Target, a pentapeptide repeat-containing protein from Rhodobacterales: MTTFHIQSLLHQHVLWLESRGQKGSQLTLFDADFRGAELNGLNLSDAIIPGANFSGMVLEDIDFYGSNLASANFSNATLKNVQFIKSNLDYAVLTNTKVIGGSWFRATCIDAQVAGLTFSGTNLERTFPQLS

Starting binder, a 113-residue nanobody (VHH): QVQLVESGGGLVQPGRSLRLSCAASGYSGRINAMAWYRQAPGKQRELVASITYYGSTKYADSVKGRFTISRDNGKNTVYLQMNSLKPEDTAVYYCNVKGLDYWGQGTQVTVSS

Computed backbone of the complex, before any changes:
Amino acid sequence: MTTFHIQSLLHQHVLWLESRGQKGSQLTLFDADFRGAELNGLNLSDAIIPGANFSGMVLEDIDFYGSNLASANFSNATLKNVQFIKSNLDYAVLTNTKVIGGSWFRATCIDAQVAGLTFSGTNLERTFPQLS
Amino acid sequence: QVQLVESGGGLVQPGRSLRLSCAASGYSGRINAMAWYRQAPGKQRELVASITYYGSTKYADSVKGRFTISRDNGKNTVYLQMNSLKPEDTAVYYCNVKGLDYWGQGTQVTVSS
Repeated sequence: MTTFHIQSLLHQHVLWLESRGQKGSQLTLFDADFRGAELNGLNLSDAIIPGANFSGMVLEDIDFYGSNLASANFSNATLKNVQFIKSNLDYAVLTNTKVIGGSWFRATCIDAQVAGLTFSGTNLERTFPQLS
Repeated sequence: QVQLVESGGGLVQPGRSLRLSCAASGYSGRINAMAWYRQAPGKQRELVASITYYGSTKYADSVKGRFTISRDNGKNTVYLQMNSLKPEDTAVYYCNVKGLDYWGQGTQVTVSS
């Protein structure tokens, strides 16, 4: 899947959210590679992207509210002011992931790989299991 | 459909201030990132500042410390407070919703003695 195709699907998702489903389409991709995509600042609430690969990326200001990120790969990524509120991060790869700001309020991360994961200024209230 | 209306531009002397507003209407869901861009004659449009629904901000280096972006989520309105204006800030200023190709008419800011 090309970067241009992924950018088109991202645009469709934002349009889908803006129109409450009347236009565009909900982002639904399994094991997709997002490296090289321009994601920063997007509303990706309710995206269905399990197994998504974000490894090594610097991601900023993305809203993943309520998204399915199960098994997503964030290894070696830097996440600045990214919202994971009510998101599913179960089985995610978070090895050596640097998290700065943002919120994980009510996120789940059951069996996530967390070696080297660090947080600075991040809201972890009601994250399950508790990370600290 | 989302409509964006910029206002607050004008002609001012160097060192003075202006406050721009951008109201987003016709939107039925939550808008995450909104941004101000500017385009001077003969130049490419450039990002000036952005702000997310949650209040996270970014600024171009050329405006840091002089400009402040803010928003009122209840009104879907974003503001740009521009202090210590310089002639190089002269441009048409546009607001935009990140991820959508919606642009207003823009508002002209002219800084000249």

The site spans a helical stretch of the target, including His11, Val14, Leu15 and Glu18, and a surface made mostly of loops, including Gly41 to Asn43, Asn81 and the acidic Glu60, Asp61 and Asp63. The binder's CDR3 meets the helix, CDR2 faces the acidic patch, and CDR1 reaches both. Residues are numbered sequentially along each chain, not by an antibody scheme. Nothing here rests on binding measurements; every structure and effect is predicted. Each variant mutates the current lead, initially the starting binder, and is compared with it.

Arg30→Leu replaces a CDR1 residue that forms a salt bridge with target Asp63 and a backbone hydrogen bond to target Asn43. The predicted result is a large loss in affinity, and the mutation is dropped. No reliable binding geometry emerges. Leucine cannot pair with a carboxylate, which suggests that the charge at this position matters.

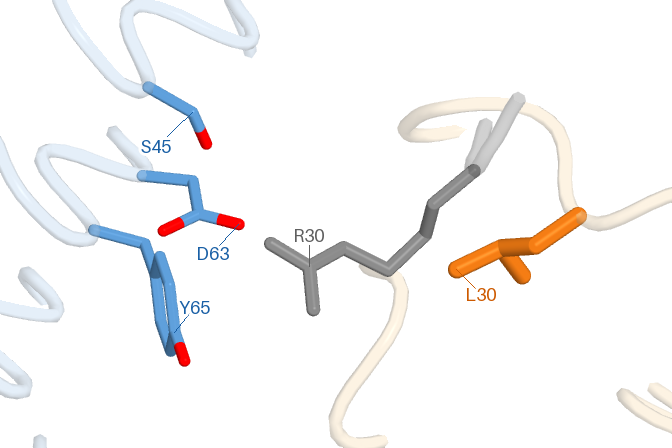
Arg30→Leu overlaid on the lead's pose near target Ser45, Asp63 and Tyr65, with the old side chain gray, the new one orange and target residues blue. These views use one predicted model apiece and draw its polar contacts as dashes; some don't hold up in repeat predictions, and the text doesn't count them.

Thr52→Asn alters a CDR2 residue that rests against target Asp61. According to the structural model, binding decreases sharply, and the lead is unchanged. The variant cannot be placed with confidence. Threonine's compact, branched shape may suit this spot better than the longer amide does.

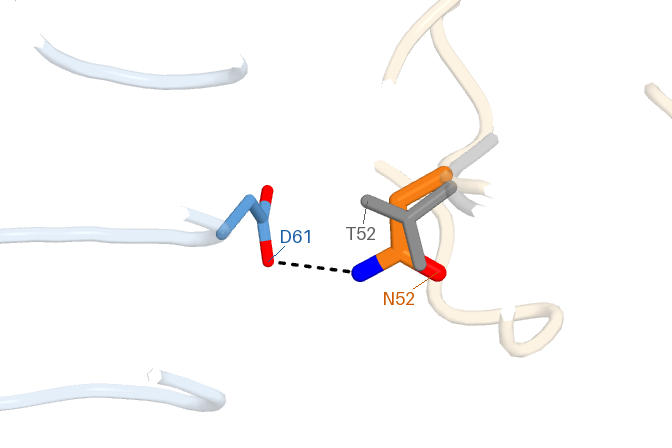
Thr52→Asn beside target Asp61.

Gly99→Ile adds a side chain where the CDR3 backbone hydrogen-bonds to target His11. Under this mutation, predicted affinity moves far downward, so glycine stays. The modelled complex is too uncertain to yield contacts. Isoleucine may crowd the close approach to the helix, or forbid a backbone conformation open to glycine.

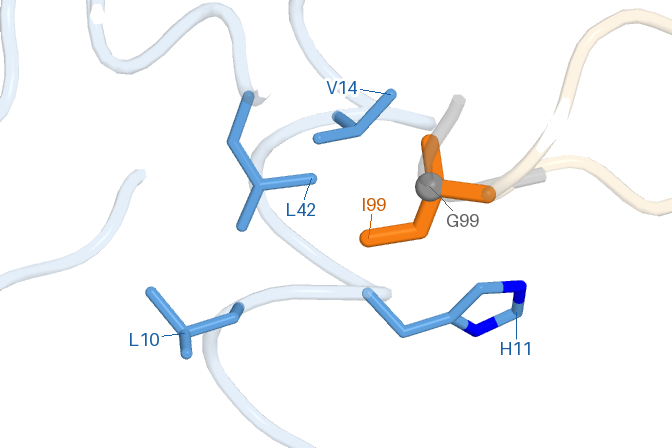
Gly99→Ile among target Leu10, His11, Val14 and Leu42.

Ser28→Gln and Tyr54→Arg are made together. In CDR1, Ser28 hydrogen-bonds to the backbone of target Glu18, and both lies against Arg20 and bonds to it through its own backbone. In CDR2, Tyr54 hydrogen-bonds to target Asp63 and packs against Asp63, Gln83 and Ile85. The pair yields a much looser predicted binder and is discarded. No dependable pose is found, and this variant alone cannot apportion the loss.

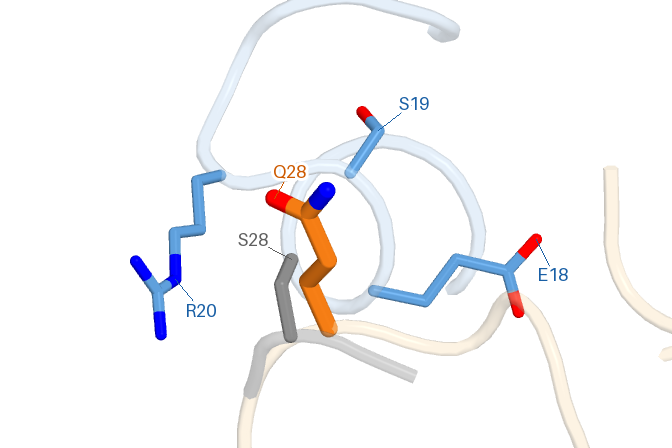
Ser28→Gln beside target Glu18, Ser19 and Arg20.

Tyr54→Arg is then made alone, removing the ring that covers target Asp63, Gln83 and Ile85. The computed outcome is a large drop in affinity, and Tyr54 is retained. The binder again lacks a well-defined position. This mutation suffices to explain the preceding loss, leaving Gln28 unjudged. Although arginine complements Asp63 in charge, it probably cannot replace a flat ring carrying a hydroxyl.

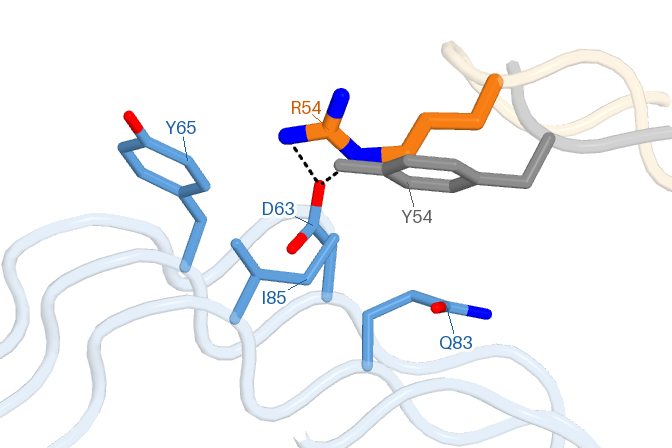
Tyr54→Arg near target Asp63, Tyr65, Gln83 and Ile85.

Lys98→Arg and Gly99→Ile change neighboring CDR3 residues, the first lying against target Gly41 and the second bonded to target His11. The model indicates greatly decreased binding, and neither is kept. There is no trustworthy interface to inspect. Ile99 is already damaging alone, so the result shows only that Arg98 does not rescue it.

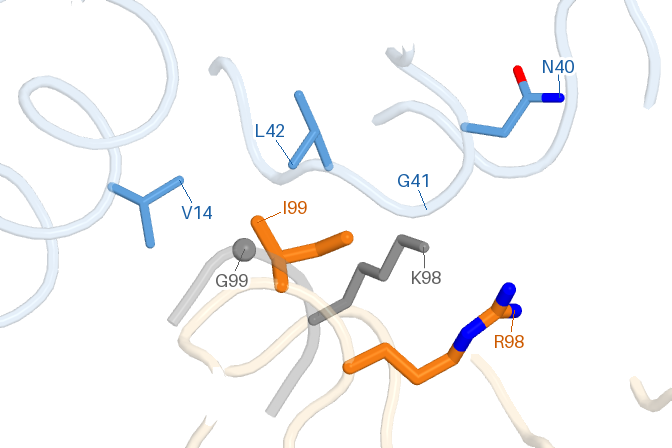
Lys98→Arg and Gly99→Ile near target Val14, Asn40, Gly41 and Leu42.

Ser28→Tyr and Lys58→Arg alter the CDR1 contact with target Glu18 and Arg20 and the CDR2 salt bridges to target Glu60 and Asp61. Predicted affinity barely moves, and the lead stands. Tyr28 makes a backbone-to-backbone hydrogen bond with Glu18 and leans on Arg20. Arg58 preserves the salt bridges but lies near the like charge of target Lys80. Elsewhere, binder Arg30 gains packing with target Tyr65, and binder Ala33 a backbone bond with target Gly41. Both substitutions may be tolerated, or their effects may cancel.

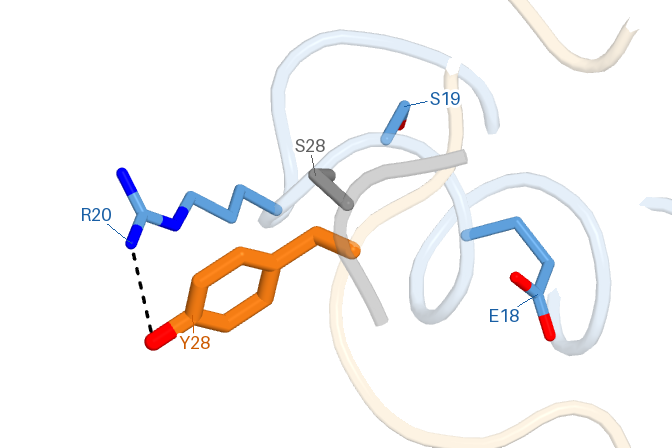
Ser28→Tyr beside target Glu18, Ser19 and Arg20.

Tyr27→Val and Ser28→Glu change adjacent CDR1 residues; Tyr27 lies against target Glu18, while Ser28 bonds to Glu18 and Arg20. Together they yield a much tighter predicted binder, which becomes the current lead. Val27 only grazes Glu18. Glu28 pairs its backbone with that of Glu18 and rests on target Ser19 and Arg20. Further along the loop, binder Asn32 gains packing with target Leu42, and binder Ala33 a backbone bond with target Gly41. Removing the bulky ring may let CDR1 settle better, but neither mutation is isolated. Similar backbone bonds appear in the preceding variant without benefit, so they do not explain the gain on their own.

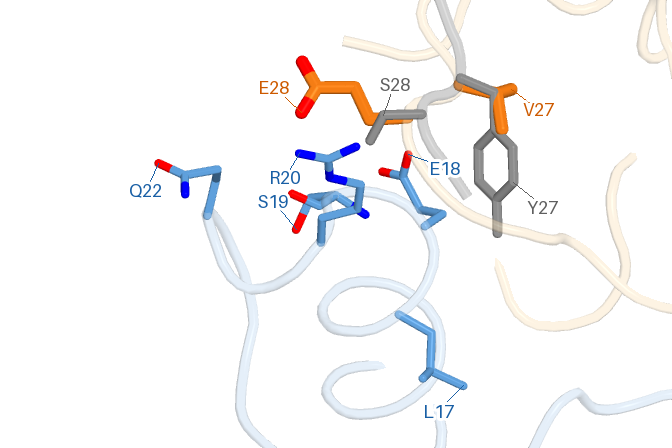
Tyr27→Val and Ser28→Glu near target Leu17, Glu18, Ser19, Arg20 and Gln22.

Ile31→Asn and Asn32→Lys fall in CDR1. Ile31 only brushes target Glu18 and Asn43, whereas Asn32 hydrogen-bonds to the backbones of target Gly41, Leu42 and Asp61 and packs against Leu42, Asn43 and Asp63. The prediction is a large loss in affinity, and both are dropped. No credible arrangement of the complex results. Lysine is unlikely to reproduce the bonding of a short amide that both donates and accepts, though Asn31 may also contribute.

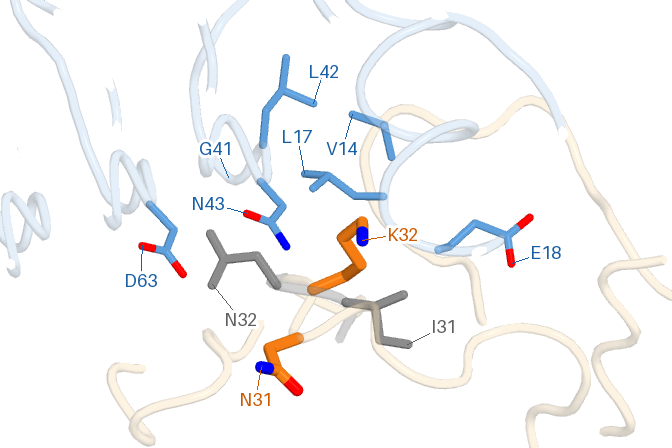
Ile31→Asn and Asn32→Lys overlaid on the lead's pose near target Glu18, Gly41, Leu42, Asn43 and Asp63.

Thr52→Leu and Tyr102→Leu replace a CDR2 residue touching target Asp61 and a CDR3 residue touching target Leu15. According to the structural model, binding falls steeply, so the lead is unchanged. The binder's placement is unresolved. A larger, nonpolar residue may fit poorly beside Asp61, but losing the ring at 102 could matter as well.

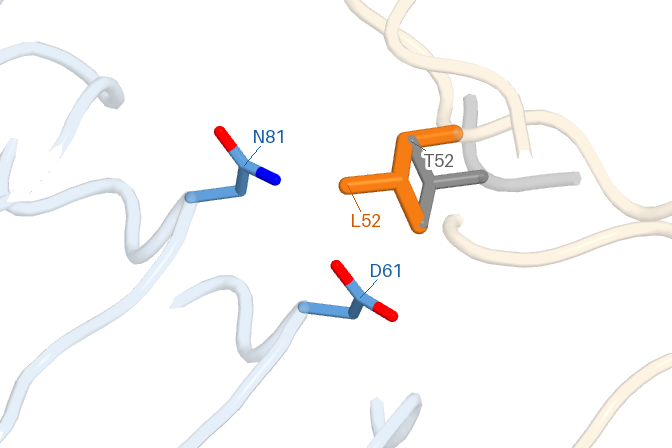
Thr52→Leu near target Asp61 and Asn81.

Thr52→Ser and Lys98→Ala shorten binder side chains that meet target Asp61 and Gly41, respectively. Under these mutations, computed affinity moves far downward, and neither is carried forward. The model offers no firm pose. Serine keeps the hydroxyl but loses a methyl group, and alanine loses both length and charge, so reduced packing at either position could be responsible.

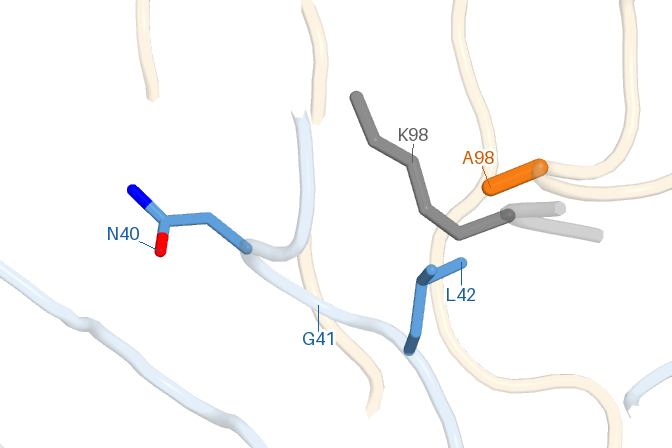
Lys98→Ala beside target Asn40, Gly41 and Leu42.

Ile31→Trp enlarges the CDR1 residue that makes only glancing contact with target Glu18 and Asn43. It yields a far looser predicted binder and is set aside. No reliable complex is obtained, and the sparse original contacts do not explain the loss. Isoleucine may help shape the loop between binder Arg30 and Asn32.

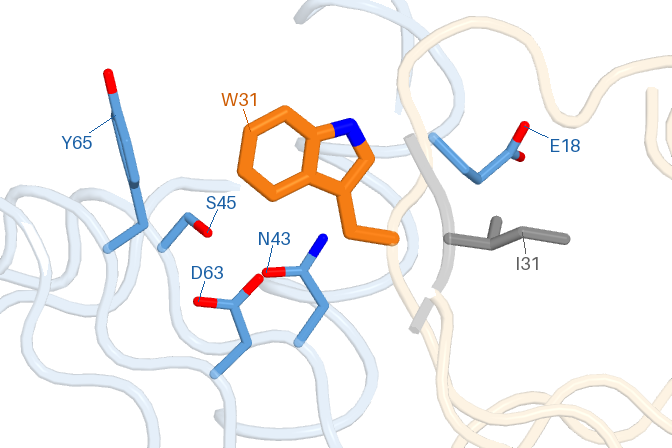
Ile31→Trp overlaid on the lead's pose near target Glu18, Asn43, Ser45, Asp63 and Tyr65.

Val27→Asn and Arg30→His change one CDR1 residue that skims target Glu18 and another that forms a salt bridge with target Asp63. The expected result is a loss in affinity, and the lead stands. His30 keeps the backbone bond to target Asn43 but offers Asp63 only a hydrogen bond. Asn27 lightly touches target Glu18, Ser19, Arg20 and Gln22, while binder Glu28 loses its contacts with Glu18, Ser19 and Arg20. Either the weaker pairing with Asp63 or the disturbance around position 28 could account for the decline.

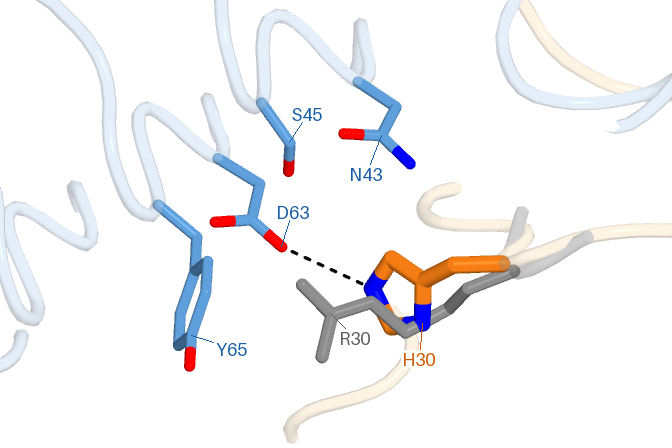
Arg30→His near target Asn43, Ser45, Asp63 and Tyr65.

Glu28→Lys reverses the charge of the CDR1 residue that bonds to the backbone of target Glu18 and rests on Ser19 and Arg20. According to the structural model, binding increases, and this variant becomes the current lead. Lys28 keeps the Glu18 bond and the Ser19 contact, and trades packing on Arg20 for a backbone hydrogen bond to it. No salt bridge appears. Better backbone placement is a plausible reason, perhaps helped by removing a negative charge near Glu18.

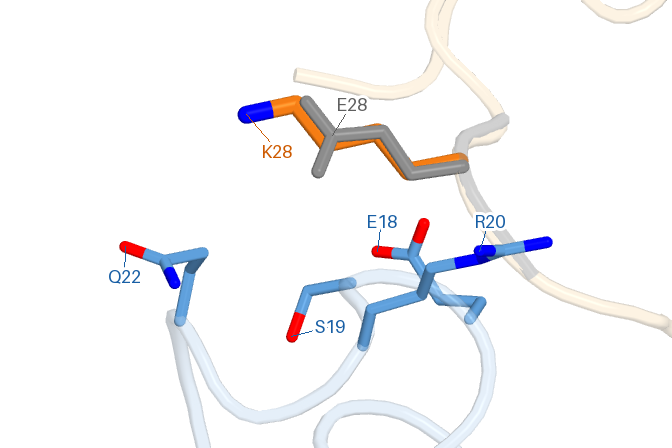
Glu28→Lys near target Glu18, Ser19, Arg20 and Gln22.

Ile31→Phe and Ser56→Thr alter the binder's marginal contact with target Glu18 and Asn43 and a CDR2 serine that hydrogen-bonds to target Asp61 and Asn81. Predicted affinity drops a long way, and both are discarded. The pose is too uncertain to interpret. The result echoes that of tryptophan at 31, although threonine's extra methyl could also disturb the bonds at 56.

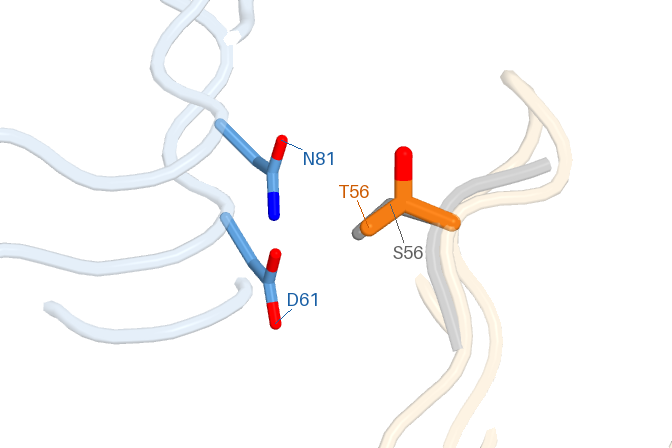
Ser56→Thr overlaid on the lead's pose near target Asp61 and Asn81.

Lys28→Ile and Gly99→Ile replace binder residues whose backbones bond to target Glu18 and Arg20 and to target His11, respectively. The pair yields a much looser modelled binder and is not kept. No convincing interface is found. Ile99 accompanies a large loss wherever it appears, so little can be concluded about Ile28.

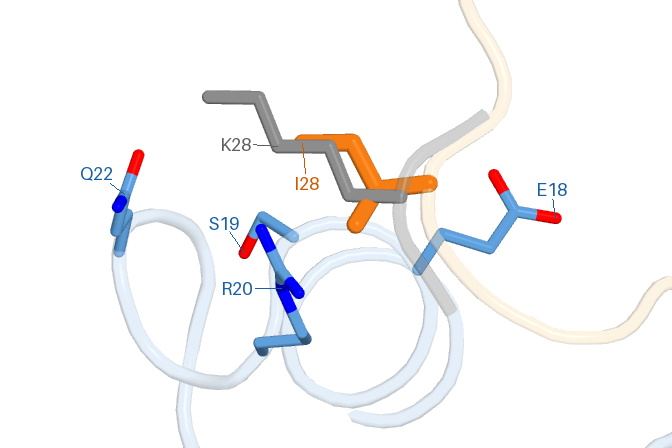
Lys28→Ile near target Glu18, Ser19, Arg20 and Gln22.

Tyr54→Trp and Ser56→Ala remove CDR2 hydroxyls. In the current lead, Tyr54 hydrogen-bonds to target Asp63 and packs against Asp63 and Gln83, while Ser56 hydrogen-bonds to target Asp61 and Asn81. The prediction is a loss in affinity, and the lead is unchanged. Trp54 still covers Asp63 and Gln83, and Ala56 still touches Asn81, but their hydrogen bonds are gone. Packing alone appears insufficient on this polar surface, though the two effects cannot be separated.

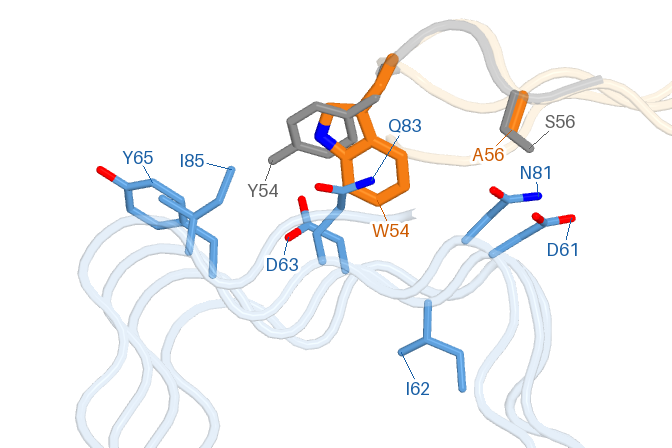
Tyr54→Trp and Ser56→Ala near target Asp61, Asp63, Tyr65, Asn81, Gln83 and Ile85.

Tyr54→Ile places a branched aliphatic residue where the binder's ring meets target Asp63 and Gln83. The structural model indicates a large decrease in binding, and tyrosine stays. The variant has no well-supported pose. Isoleucine supplies neither ring nor hydroxyl, and the milder loss in the tryptophan variant suggests that an aromatic face preserves part of the interaction.

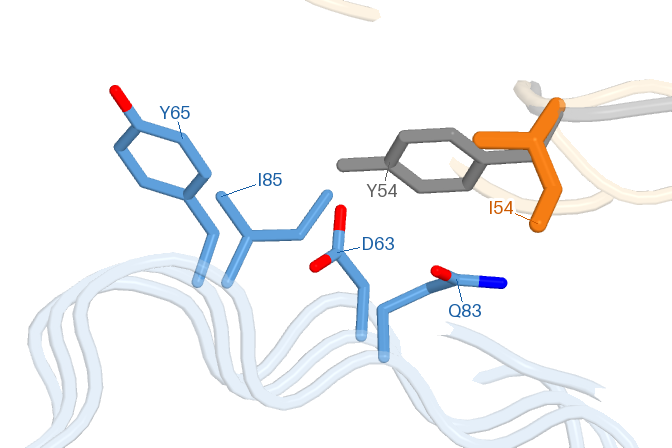
Tyr54→Ile overlaid on the lead's pose near target Asp63, Tyr65, Gln83 and Ile85.

The best design overall carries Tyr27→Val and Ser28→Lys, the latter reached by way of glutamate. It is predicted to bind far better than the starting binder, with moderate confidence in the modelled interface.

Final sequence: QVQLVESGGGLVQPGRSLRLSCAASGVKGRINAMAWYRQAPGKQRELVASITYYGSTKYADSVKGRFTISRDNGKNTVYLQMNSLKPEDTAVYYCNVKGLDYWGQGTQVTVSS

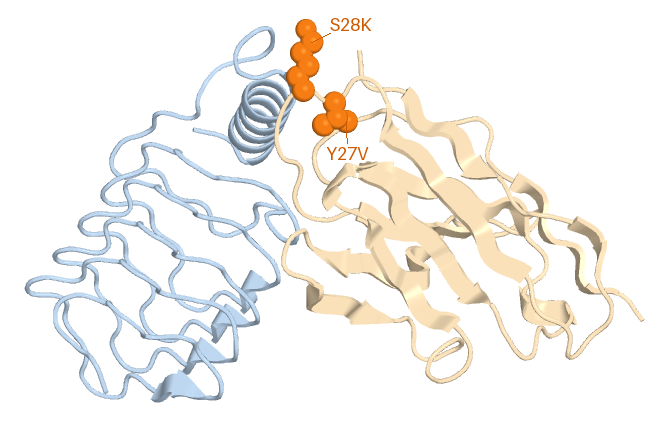
The whole final complex, with the target pale blue, the binder pale orange and the side chains that differ from the start as orange spheres.

The predictions favor a binder that meets the target's acidic patch with well-fitted polar side chains. Target Asp63 is best served by the positive charge of binder Arg30 and the ring and hydroxyl of Tyr54. Target Asp61 and Asn81 take the small hydroxyl of binder Ser56, with Thr52 alongside, while Glu60 pairs with a basic residue at binder position 58. Binder Asn32 supplies a short amide to the backbones of target Gly41, Leu42 and Asp61. The support for Asn32 and Ser56 comes from contacts and paired mutations only.

At the target's helix, the predictions favor glycine at binder position 99 beside His11, while Leu100, which is never varied, covers Val14, Leu15 and Glu18. The predicted gains arise at binder positions 27 and 28, where valine followed by lysine does best and the backbone of residues 28 and 29 bonds to target Glu18. Position 28 accepts varied side chains, consistent with contacts made largely through its backbone. The changes to avoid are bulk at 99, large aromatics at 31, loss of the charge at 30, and replacement of Thr52 or Tyr54, even by a residue whose charge complements the target.